# Designing a nanobody against an ABC transporter related protein from Halanaerobium

The target is an ABC transporter related protein from Halanaerobium; the sequence here may be one domain of it. Proteins of this family typically use ATP to drive transport across membranes. The binder is a nanobody, which meets the target through three loops: CDR1, CDR2 and CDR3.

Target sequence: MLEIKNLDFYYNRDKILNKINFQAKKGEFISLLGANGSGKTTFLKCIQGLLTPKEGKILIDGENIIQLSKKEIARKISVVPQENKNIFAYEVLDMVVMGINPWLSFTEHPSQADYQKAEKILEHLGVEELKSKNYNQISGGERQLVLIARALMQKTDILLLDEPNSHLDFKNVHLMMEIMRDLSYKNKTIITALHDPNLAYNYSDKVIILKKGKILAAGAVEKVMTAANLSSAYDFNIQKSKPDFSLKFKPAQTFKKKA

Starting binder: QVQLVESGGGSAQPGGSLRLSCAVSGSTISTGNGGWFRQAPGKQRELVARIYSSDVRTNYADSVKGRFTISRDNGWNTVYLQSNSLKPEDSAVYYCNVEVLDFADLDLYVYWGQGTQVTVSS

In silico complex, binder last:
Amino acid sequence: MLEIKNLDFYYNRDKILNKINFQAKKGEFISLLGANGSGKTTFLKCIQGLLTPKEGKILIDGENIIQLSKKEIARKISVVPQENKNIFAYEVLDMVVMGINPWLSFTEHPSQADYQKAEKILEHLGVEELKSKNYNQISGGERQLVLIARALMQKTDILLLDEPNSHLDFKNVHLMMEIMRDLSYKNKTIITALHDPNLAYNYSDKVIILKKGKILAAGAVEKVMTAANLSSAYDFNIQKSKPDFSLKFKPAQTFKKKA
Amino acid sequence: QVQLVESGGGSAQPGGSLRLSCAVSGSTISTGNGGWFRQAPGKQRELVARIYSSDVRTNYADSVKGRFTISRDNGWNTVYLQSNSLKPEDSAVYYCNVEVLDFADLDLYVYWGQGTQVTVSS
């Protein structure tokens, strides 16, 4: 369980997050909405321990993250950042396998079995042919899929995604969201920053709407995602409309390992 | 639990066609590799056709190239085998399978259907 209590964060003198209070239960799919500059990325960076809040605390299963090492946090939280090029020219397969690094001792190297798992993830994301290519020389959408694969290799209980659908076409956005929902049904906690309110409406258990570093509204999707709240969050006059699509989703079944 | 239900089998005349369907339930993602295999009496099960997960690559046994087409629909998680220009040698029990990657534990699971009989008159 993730708990955020009275979280304040500043860049220098500028208050970016203001008295954030939030709780995520195991297995919840939570979408984070808000305009650019509302604090979404800063909020996610605080949760992952990259930014230290001035006030308040972040608890994972009752432990304050300030008391955890970076490696201990990485065993609890996986992150899919917004994609960009890497300084080093890694092969795609090596990038994916790096997801297990939090689980390796200082002298350990990934096993052949780890590489085989990474290859299977790439195959099921439809990009196995990229495995030997330079990460910096594939498309932005392809890099995003590789970052998702790396986060999946990490096998944590909490997954944070910062606008993971940017650069993805419709098919791959749907695939990614279905994978994340399946993980939530298997007791993983998902917190994803999204641009598209329709994705949040269709996939989430809860939504958090941020505006100017504060929670404007948070709770169950149908209660939070109103025309009034969305208009206020984006400073935009949202006209009444029917939902664009109703997608039917079957719950994922518990899978058994191959005998 | 993932379940596979084959349908579309039956009897055909030489030169005829059958469309086999394999409906996959119990998963919300259509990311697995799919395949059709067949087993004639007294013979080992053999690959007929395979469709790979999200890039829709295909592979066919030489004995069926140009006559059979494997495909997949979007959204209903169904794998099809369109079997044209049927020959008596195509008579067998046809089995579908799917591979499903569990993204939570990263294990690969392979599921098989119960089989559907295809009989082509001699």

Numbering simply counts along each chain, so it differs from standard antibody schemes. All structures and outcomes here are computed by a structure prediction model; no assay has measured binding.

The site combines helices with nearby loops. It offers positive charge (target K117, K120, K171, K186), negative charge (target E123, E129, E178) and nonpolar surface (target I121, L125, L152, M153, I179). In the starting model, CDR3 covers much of the nonpolar surface, while CDR1 and CDR2 lie mostly around target E123 and H124. Each step below mutates the parent sequence, meaning the best design so far.

## 1. Y52→L + L106→T

Binder Y52, in CDR2, only grazes target E123. Binder L106, in CDR3, packs against target I121, M153 and K155.

Introduced into the parent sequence, Y52→L + L106→T produces a predicted loss in binding to the target. The parent stays. L52 now packs on E123, but T106 loses M153. Threonine is smaller and more polar than leucine, which probably suits this nonpolar patch less well.

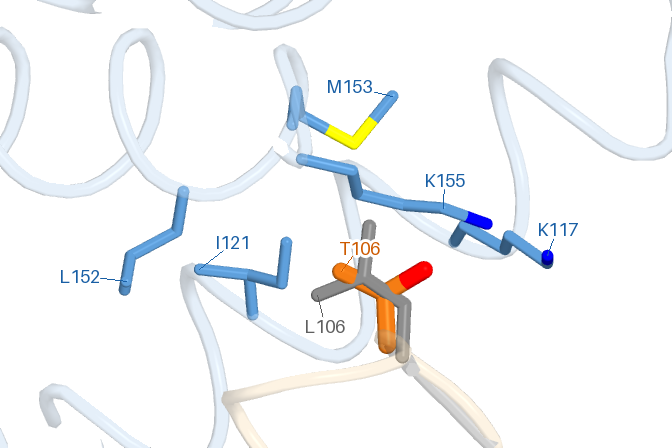
L106→T near target I121, L152, M153 and K155, with the old side chain gray, the new one orange and target residues blue. Throughout, dashed lines are the polar contacts of just the one model drawn; a bond that most other predictions lack is treated as absent in the text.

## 2. T31→L + S54→A

Binder T31, in CDR1, makes a backbone hydrogen bond to target H124. Binder S54, in CDR2, hydrogen-bonds the backbone of target G126 through its side chain and K171 through its own backbone.

T31→L + S54→A is likely, relative to the parent sequence, beneficial for binding the target. Both mutations carry forward. L31 lightly touches target H124, L175, E178 and I179, A54 grazes K171, and L106 adds packing on L152. Leucine's nonpolar surface may suit L175 and I179, but the lost hydrogen bonds leave the gain only partly explained.

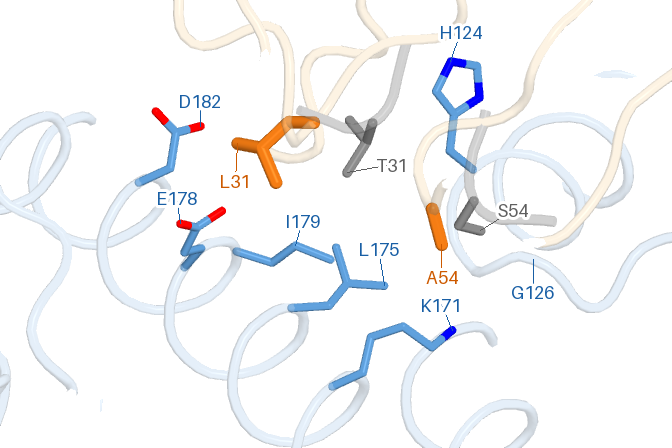
T31→L and S54→A near target H124, G126, K171, L175 and I179.

## 3. D102→I + F103→Y + L106→Y

All three positions are in CDR3. Binder D102 forms a salt bridge with target K186, F103 packs on L152 and I179, and L106 packs on I121, L152, M153 and K155.

Computed for D102→I + F103→Y + L106→Y: much weaker binding to the target. The parent stays. The model finds no reliable placement for this variant, so its new contacts cannot be read. One likely cost is the charge at 102, since isoleucine cannot pair with K186.

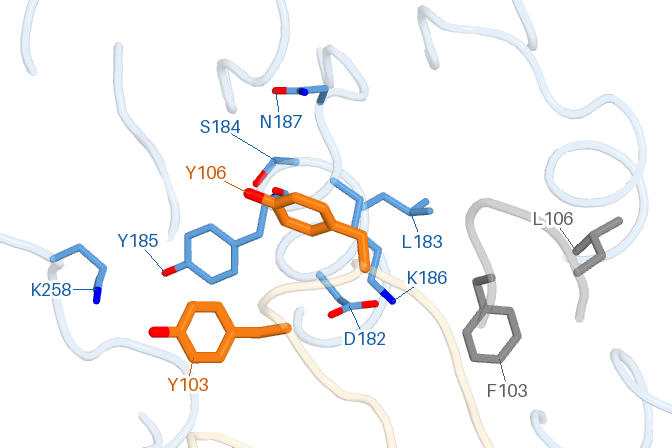
L106→Y and F103→Y near target L183, Y185 and K186, with the variant laid onto the parent's pose.

## 4. T28→M + G32→H

Both positions are in CDR1. Binder T28 packs on target T254, and G32 just reaches H124.

The complex between the target and the T28→M + G32→H variant is predicted to bind as tightly as the parent sequence. The parent stays. M28 keeps a faint touch on T254, H32 has no lasting contact, and L31 gains packing on L175. These positions probably contribute little, so changing their size costs little.

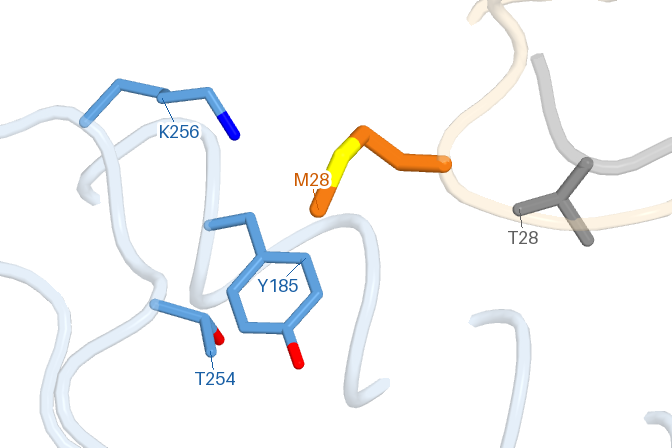
T28→M near target Y185, T254 and K256, with the old binder laid onto the new pose.

## 5. S53→N + D105→P

Binder S53, in CDR2, has no lasting target contact in the current parent. Binder D105, in CDR3, makes a backbone hydrogen bond to target K155.

Introduced into the parent sequence, S53→N + D105→P produces a large predicted loss in binding to the target. The parent stays. The modelled complex is too uncertain to show what replaces the old contacts. Proline's rigid ring may disturb the backbone that bonds to K155, though the two mutations are not separated.

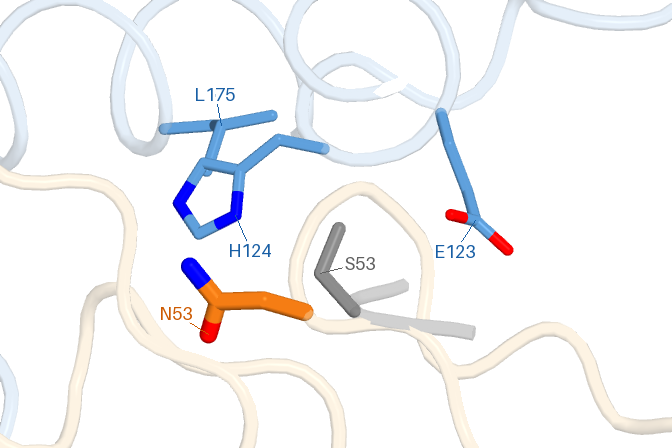
S53→N near target E123, H124 and L175.

## 6. R57→L + L108→F

Binder R57, in CDR2, forms a salt bridge with target E129. Binder L108, in CDR3, packs on target K120.

R57→L + L108→F is likely, relative to the parent sequence, strongly detrimental to binding the target. The parent stays. No dependable arrangement emerges from the model. Uncharged leucine cannot replace arginine's salt bridge with E129, which may account for part of the loss; the share due to F108 is unknown.

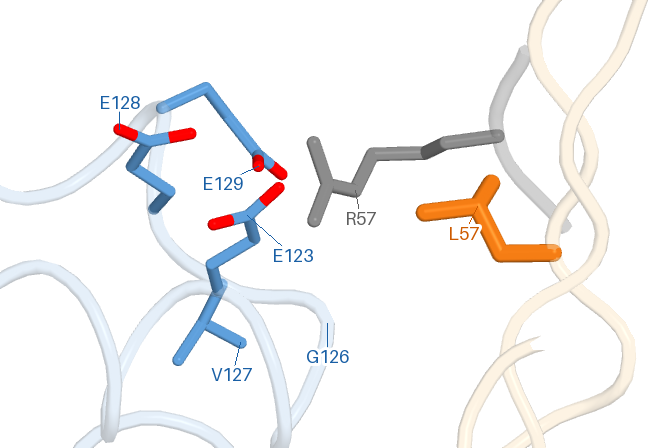
R57→L near target G126, E128 and E129.

## 7. G32→K + L101→F + L106→T

Binder G32, in CDR1, lightly touches target H124. In CDR3, L101 packs on target K120, I121 and H124, while L106 packs on I121, L152, M153 and K155.

Computed for G32→K + L101→F + L106→T: much weaker binding to the target. The parent stays. Once more the binder cannot be placed with confidence. Threonine at 106 probably fills the nonpolar patch less well than leucine, but the three mutations share the blame.

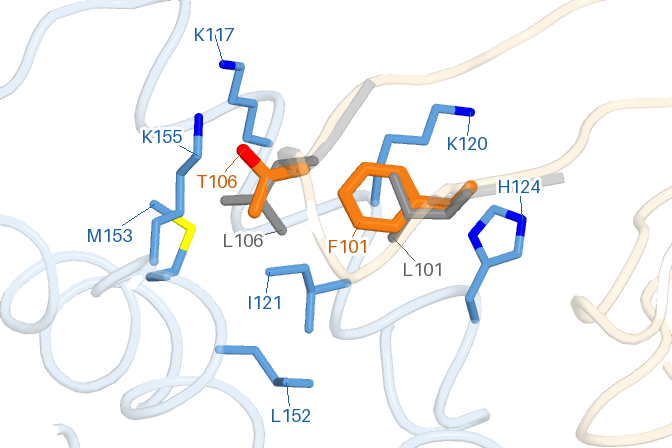
L101→F and L106→T near target K120, I121, H124, L152 and M153.

## 8. S30→G + N33→E

Both positions are in CDR1. Binder S30 lightly touches target L175 and E178. Binder N33 hydrogen-bonds target E123 and H124 and packs on H124.

The complex between the target and the S30→G + N33→E variant is predicted to bind less tightly than the parent sequence. The parent stays. The binder shifts: I29 gains packing on E178, I179 and D182, while L106 loses L152. E33 sits close to E123, and repulsion between these negative charges is a likely cause.

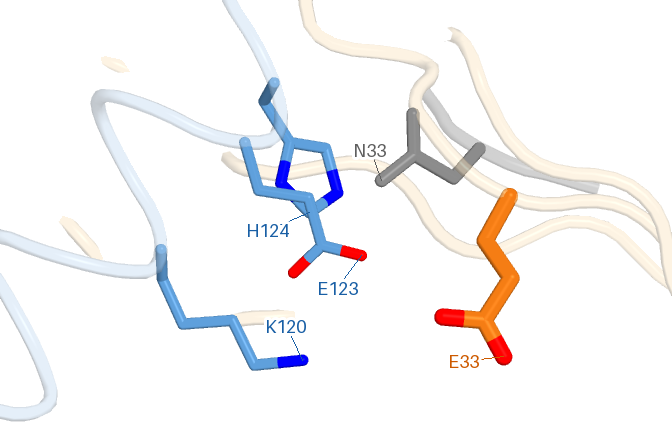
N33→E near target K120, E123 and H124.

## 9. N33→I + Y52→N + D105→T

Binder N33, in CDR1, hydrogen-bonds target E123 and H124. Binder Y52, in CDR2, packs on E123, and D105, in CDR3, makes a backbone hydrogen bond to K155.

Introduced into the parent sequence, N33→I + Y52→N + D105→T produces a predicted gain in binding to the target. All three carry forward. I33 packs on E123 and H124, N52 hydrogen-bonds the backbone of E123, and T105 keeps the bond to K155. Binder R50 now forms a salt bridge with E123, although it also lies near the positive K120. That new charge pairing may help, but no single mutation can be credited.

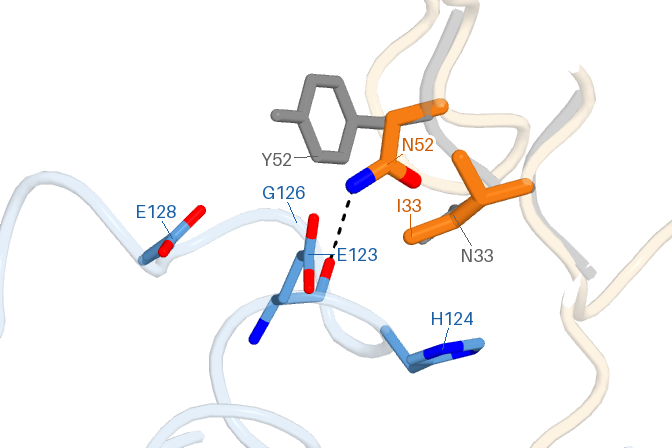
N33→I and Y52→N near target E123, H124, G126 and E128.

## 10. R50→N + L106→V

Binder R50, in CDR2, pairs with target E123 despite lying near K120. Binder L106, in CDR3, packs on target K117, I121, M153 and K155.

R50→N + L106→V is likely, relative to the parent sequence, strongly detrimental to binding the target. The parent stays. N50 has no lasting contact, V106 loses M153, and T105 loses its bond to K155. Asparagine is uncharged and cannot restore the salt bridge, a probable part of the loss.

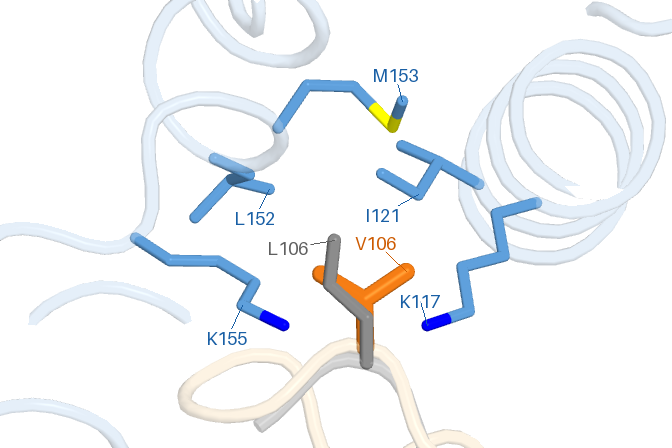
L106→V near target K117, I121, L152, M153 and K155.

## 11. I33→V + L101→K + A104→S

Binder I33, in CDR1, packs on target E123 and H124. In CDR3, L101 packs on I121 and H124, and A104 packs on K186.

Computed for I33→V + L101→K + A104→S: much weaker binding to the target. The parent stays. The model gives no trustworthy view of the new side chains. A charged lysine probably suits the nonpolar I121 poorly, but the mutations are not tested apart.

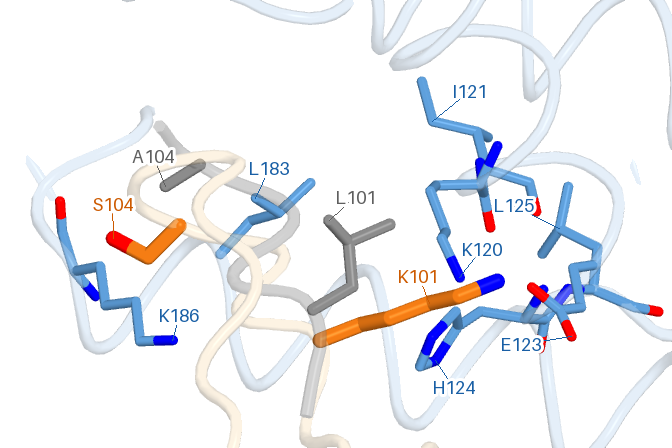
L101→K and A104→S near target K120, I121, H124 and K186, with the variant laid onto the parent's pose.

## 12. L31→M + L101→E + T105→I

Binder L31, in CDR1, makes a backbone hydrogen bond to target H124 and packs on F255. In CDR3, L101 packs on I121 and H124, and T105 makes a backbone hydrogen bond to K155.

The complex between the target and the L31→M + L101→E + T105→I variant is predicted to bind far less tightly than the parent sequence. The parent stays, and the variant's contacts remain unresolved. Glutamate at 101 would again set a charge against I121, a plausible but unisolated cause.

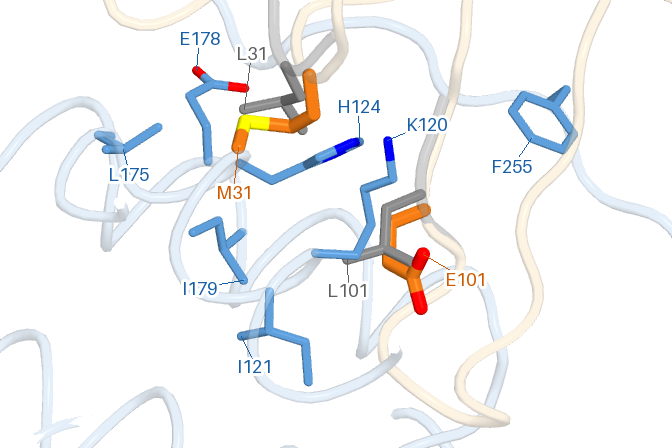
L31→M and L101→E near target K120, I121, H124, L175 and F255.

## 13. L101→F + F103→G

Both positions are in CDR3. Binder L101 packs on target I121 and H124; F103 packs on H124, L125, L152 and I179.

Introduced into the parent sequence, L101→F + F103→G produces a large predicted loss in binding to the target. The parent stays. The model does not settle on a binding arrangement. Glycine has no side chain to replace the broad aromatic surface of F103, which likely contributes.

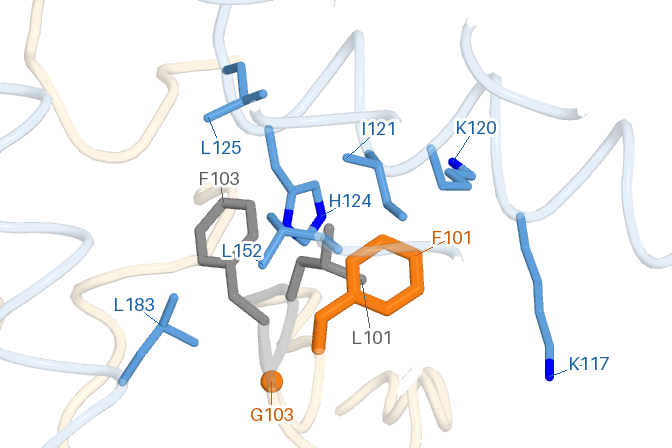
L101→F and F103→G near target I121, H124, L125 and L152.

## 14. D55→S + L108→V

Binder D55, in CDR2, packs on target G126 but lies near the like-charged E129. Binder L108, in CDR3, packs on K120.

D55→S + L108→V is likely, relative to the parent sequence, beneficial for binding the target. Both carry forward. S55 still packs on G126, V108 still packs on K120, and binder E99 gains packing and a hydrogen bond with H124. Removing a negative charge near E129 may help, though V108 arrives at the same time.

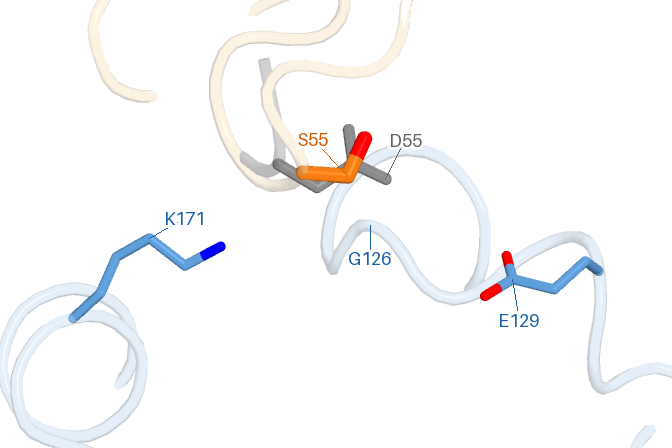
D55→S near target G126, E129 and K171.

## 15. T28→G + S30→N

Both positions are in CDR1. Binder T28 lightly touches target A252, Q253 and F255; S30 lightly touches A252.

Computed for T28→G + S30→N: unaltered binding to the target. The parent stays. Neither G28 nor N30 keeps a lasting contact. The original touches are slight, so their loss probably matters little.

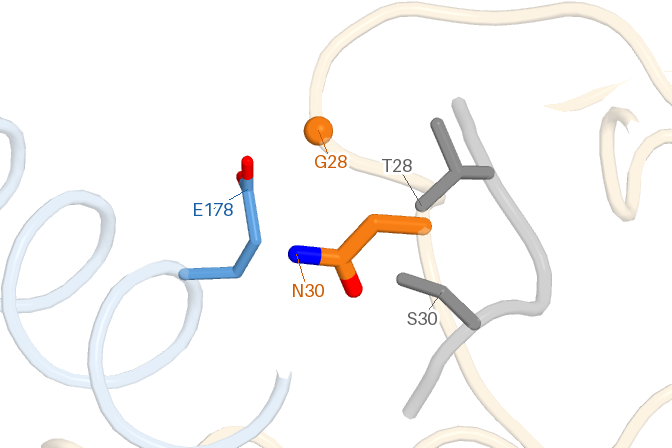
T28→G and S30→N near target E178, with the old binder laid onto the new pose.

## 16. S27→T + R50→F

Binder S27, in CDR1, lightly touches target Q253 and T254. Binder R50, in CDR2, forms a salt bridge with E123 and lies near K120.

The complex between the target and the S27→T + R50→F variant is predicted to bind far less tightly than the parent sequence. The parent stays. T27 packs on F255, but F50 has no lasting contact and F103 loses L125. Phenylalanine carries no charge to pair with E123, a likely reason for the loss.

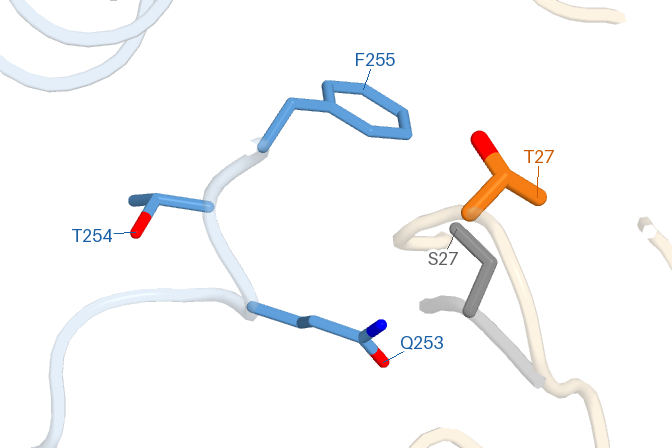
S27→T near target Q253, T254 and F255.

## 17. I29→V + I33→F

Both positions are in CDR1. Binder I29 lightly touches target F255; I33 packs on E123 and H124.

Introduced into the parent sequence, I29→V + I33→F produces a large predicted loss in binding to the target. The parent stays. V29 has no lasting contact, and F33 still packs on E123 and H124, but R50 loses its salt bridge with E123. The larger phenylalanine may crowd that pairing.

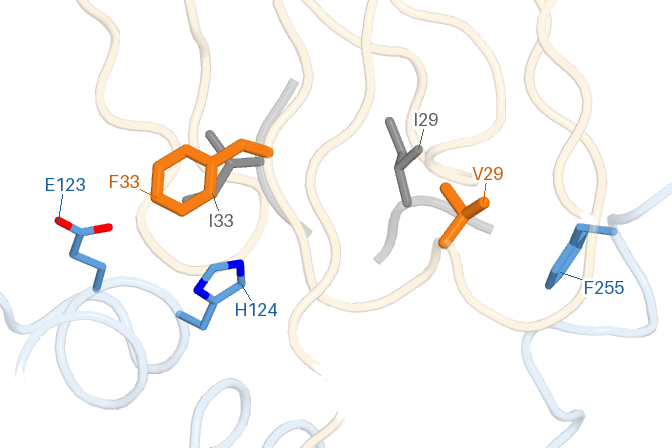
I29→V and I33→F near target E123, H124 and F255.

## The final design

The overall best is the parent sequence reached at step 14, carrying T31→L, N33→I, Y52→N, S54→A, D55→S, D105→T and L108→V. It is predicted to bind far better than the starting design, with a confidently modelled interface.

Final binder: QVQLVESGGGSAQPGGSLRLSCAVSGSTISLGIGGWFRQAPGKQRELVARINSASVRTNYADSVKGRFTISRDNGWNTVYLQSNSLKPEDSAVYYCNVEVLDFATLDVYVYWGQGTQVTVSS

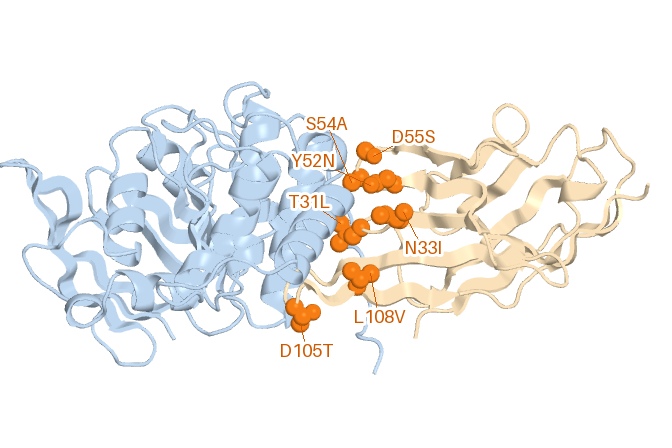
The whole final complex, with the target pale blue, the binder pale orange and the side chains that differ from the start as orange spheres.

## What this target wants from a binder

The predictions favor a nonpolar CDR3 core held in place by charge pairs. Leucine at binder 101 and 106 and phenylalanine at 103 cover target I121, L152, M153 and their neighbors. Every replacement tried at these positions accompanies a predicted loss, though always alongside other mutations.

Around that core, the predictions favor keeping arginine at binder 50 for target E123, arginine at 57 for E129, and aspartate at 102 for K186. Uncharged replacements at all three coincide with large predicted losses, again never in isolation.

At binder 33, isoleucine looks best among the residues tried. Glutamate brings a like charge close to E123, while valine and phenylalanine appear only in losing combinations. Asparagine at 52, serine at 55 and valine at 108 all arrive in favorable combinations, so their separate worth is open. At 105, threonine keeps the backbone bond to K155; proline and isoleucine are best avoided, with the same caution. Binder position 28 seems tolerant, so the predictions favor spending design effort elsewhere.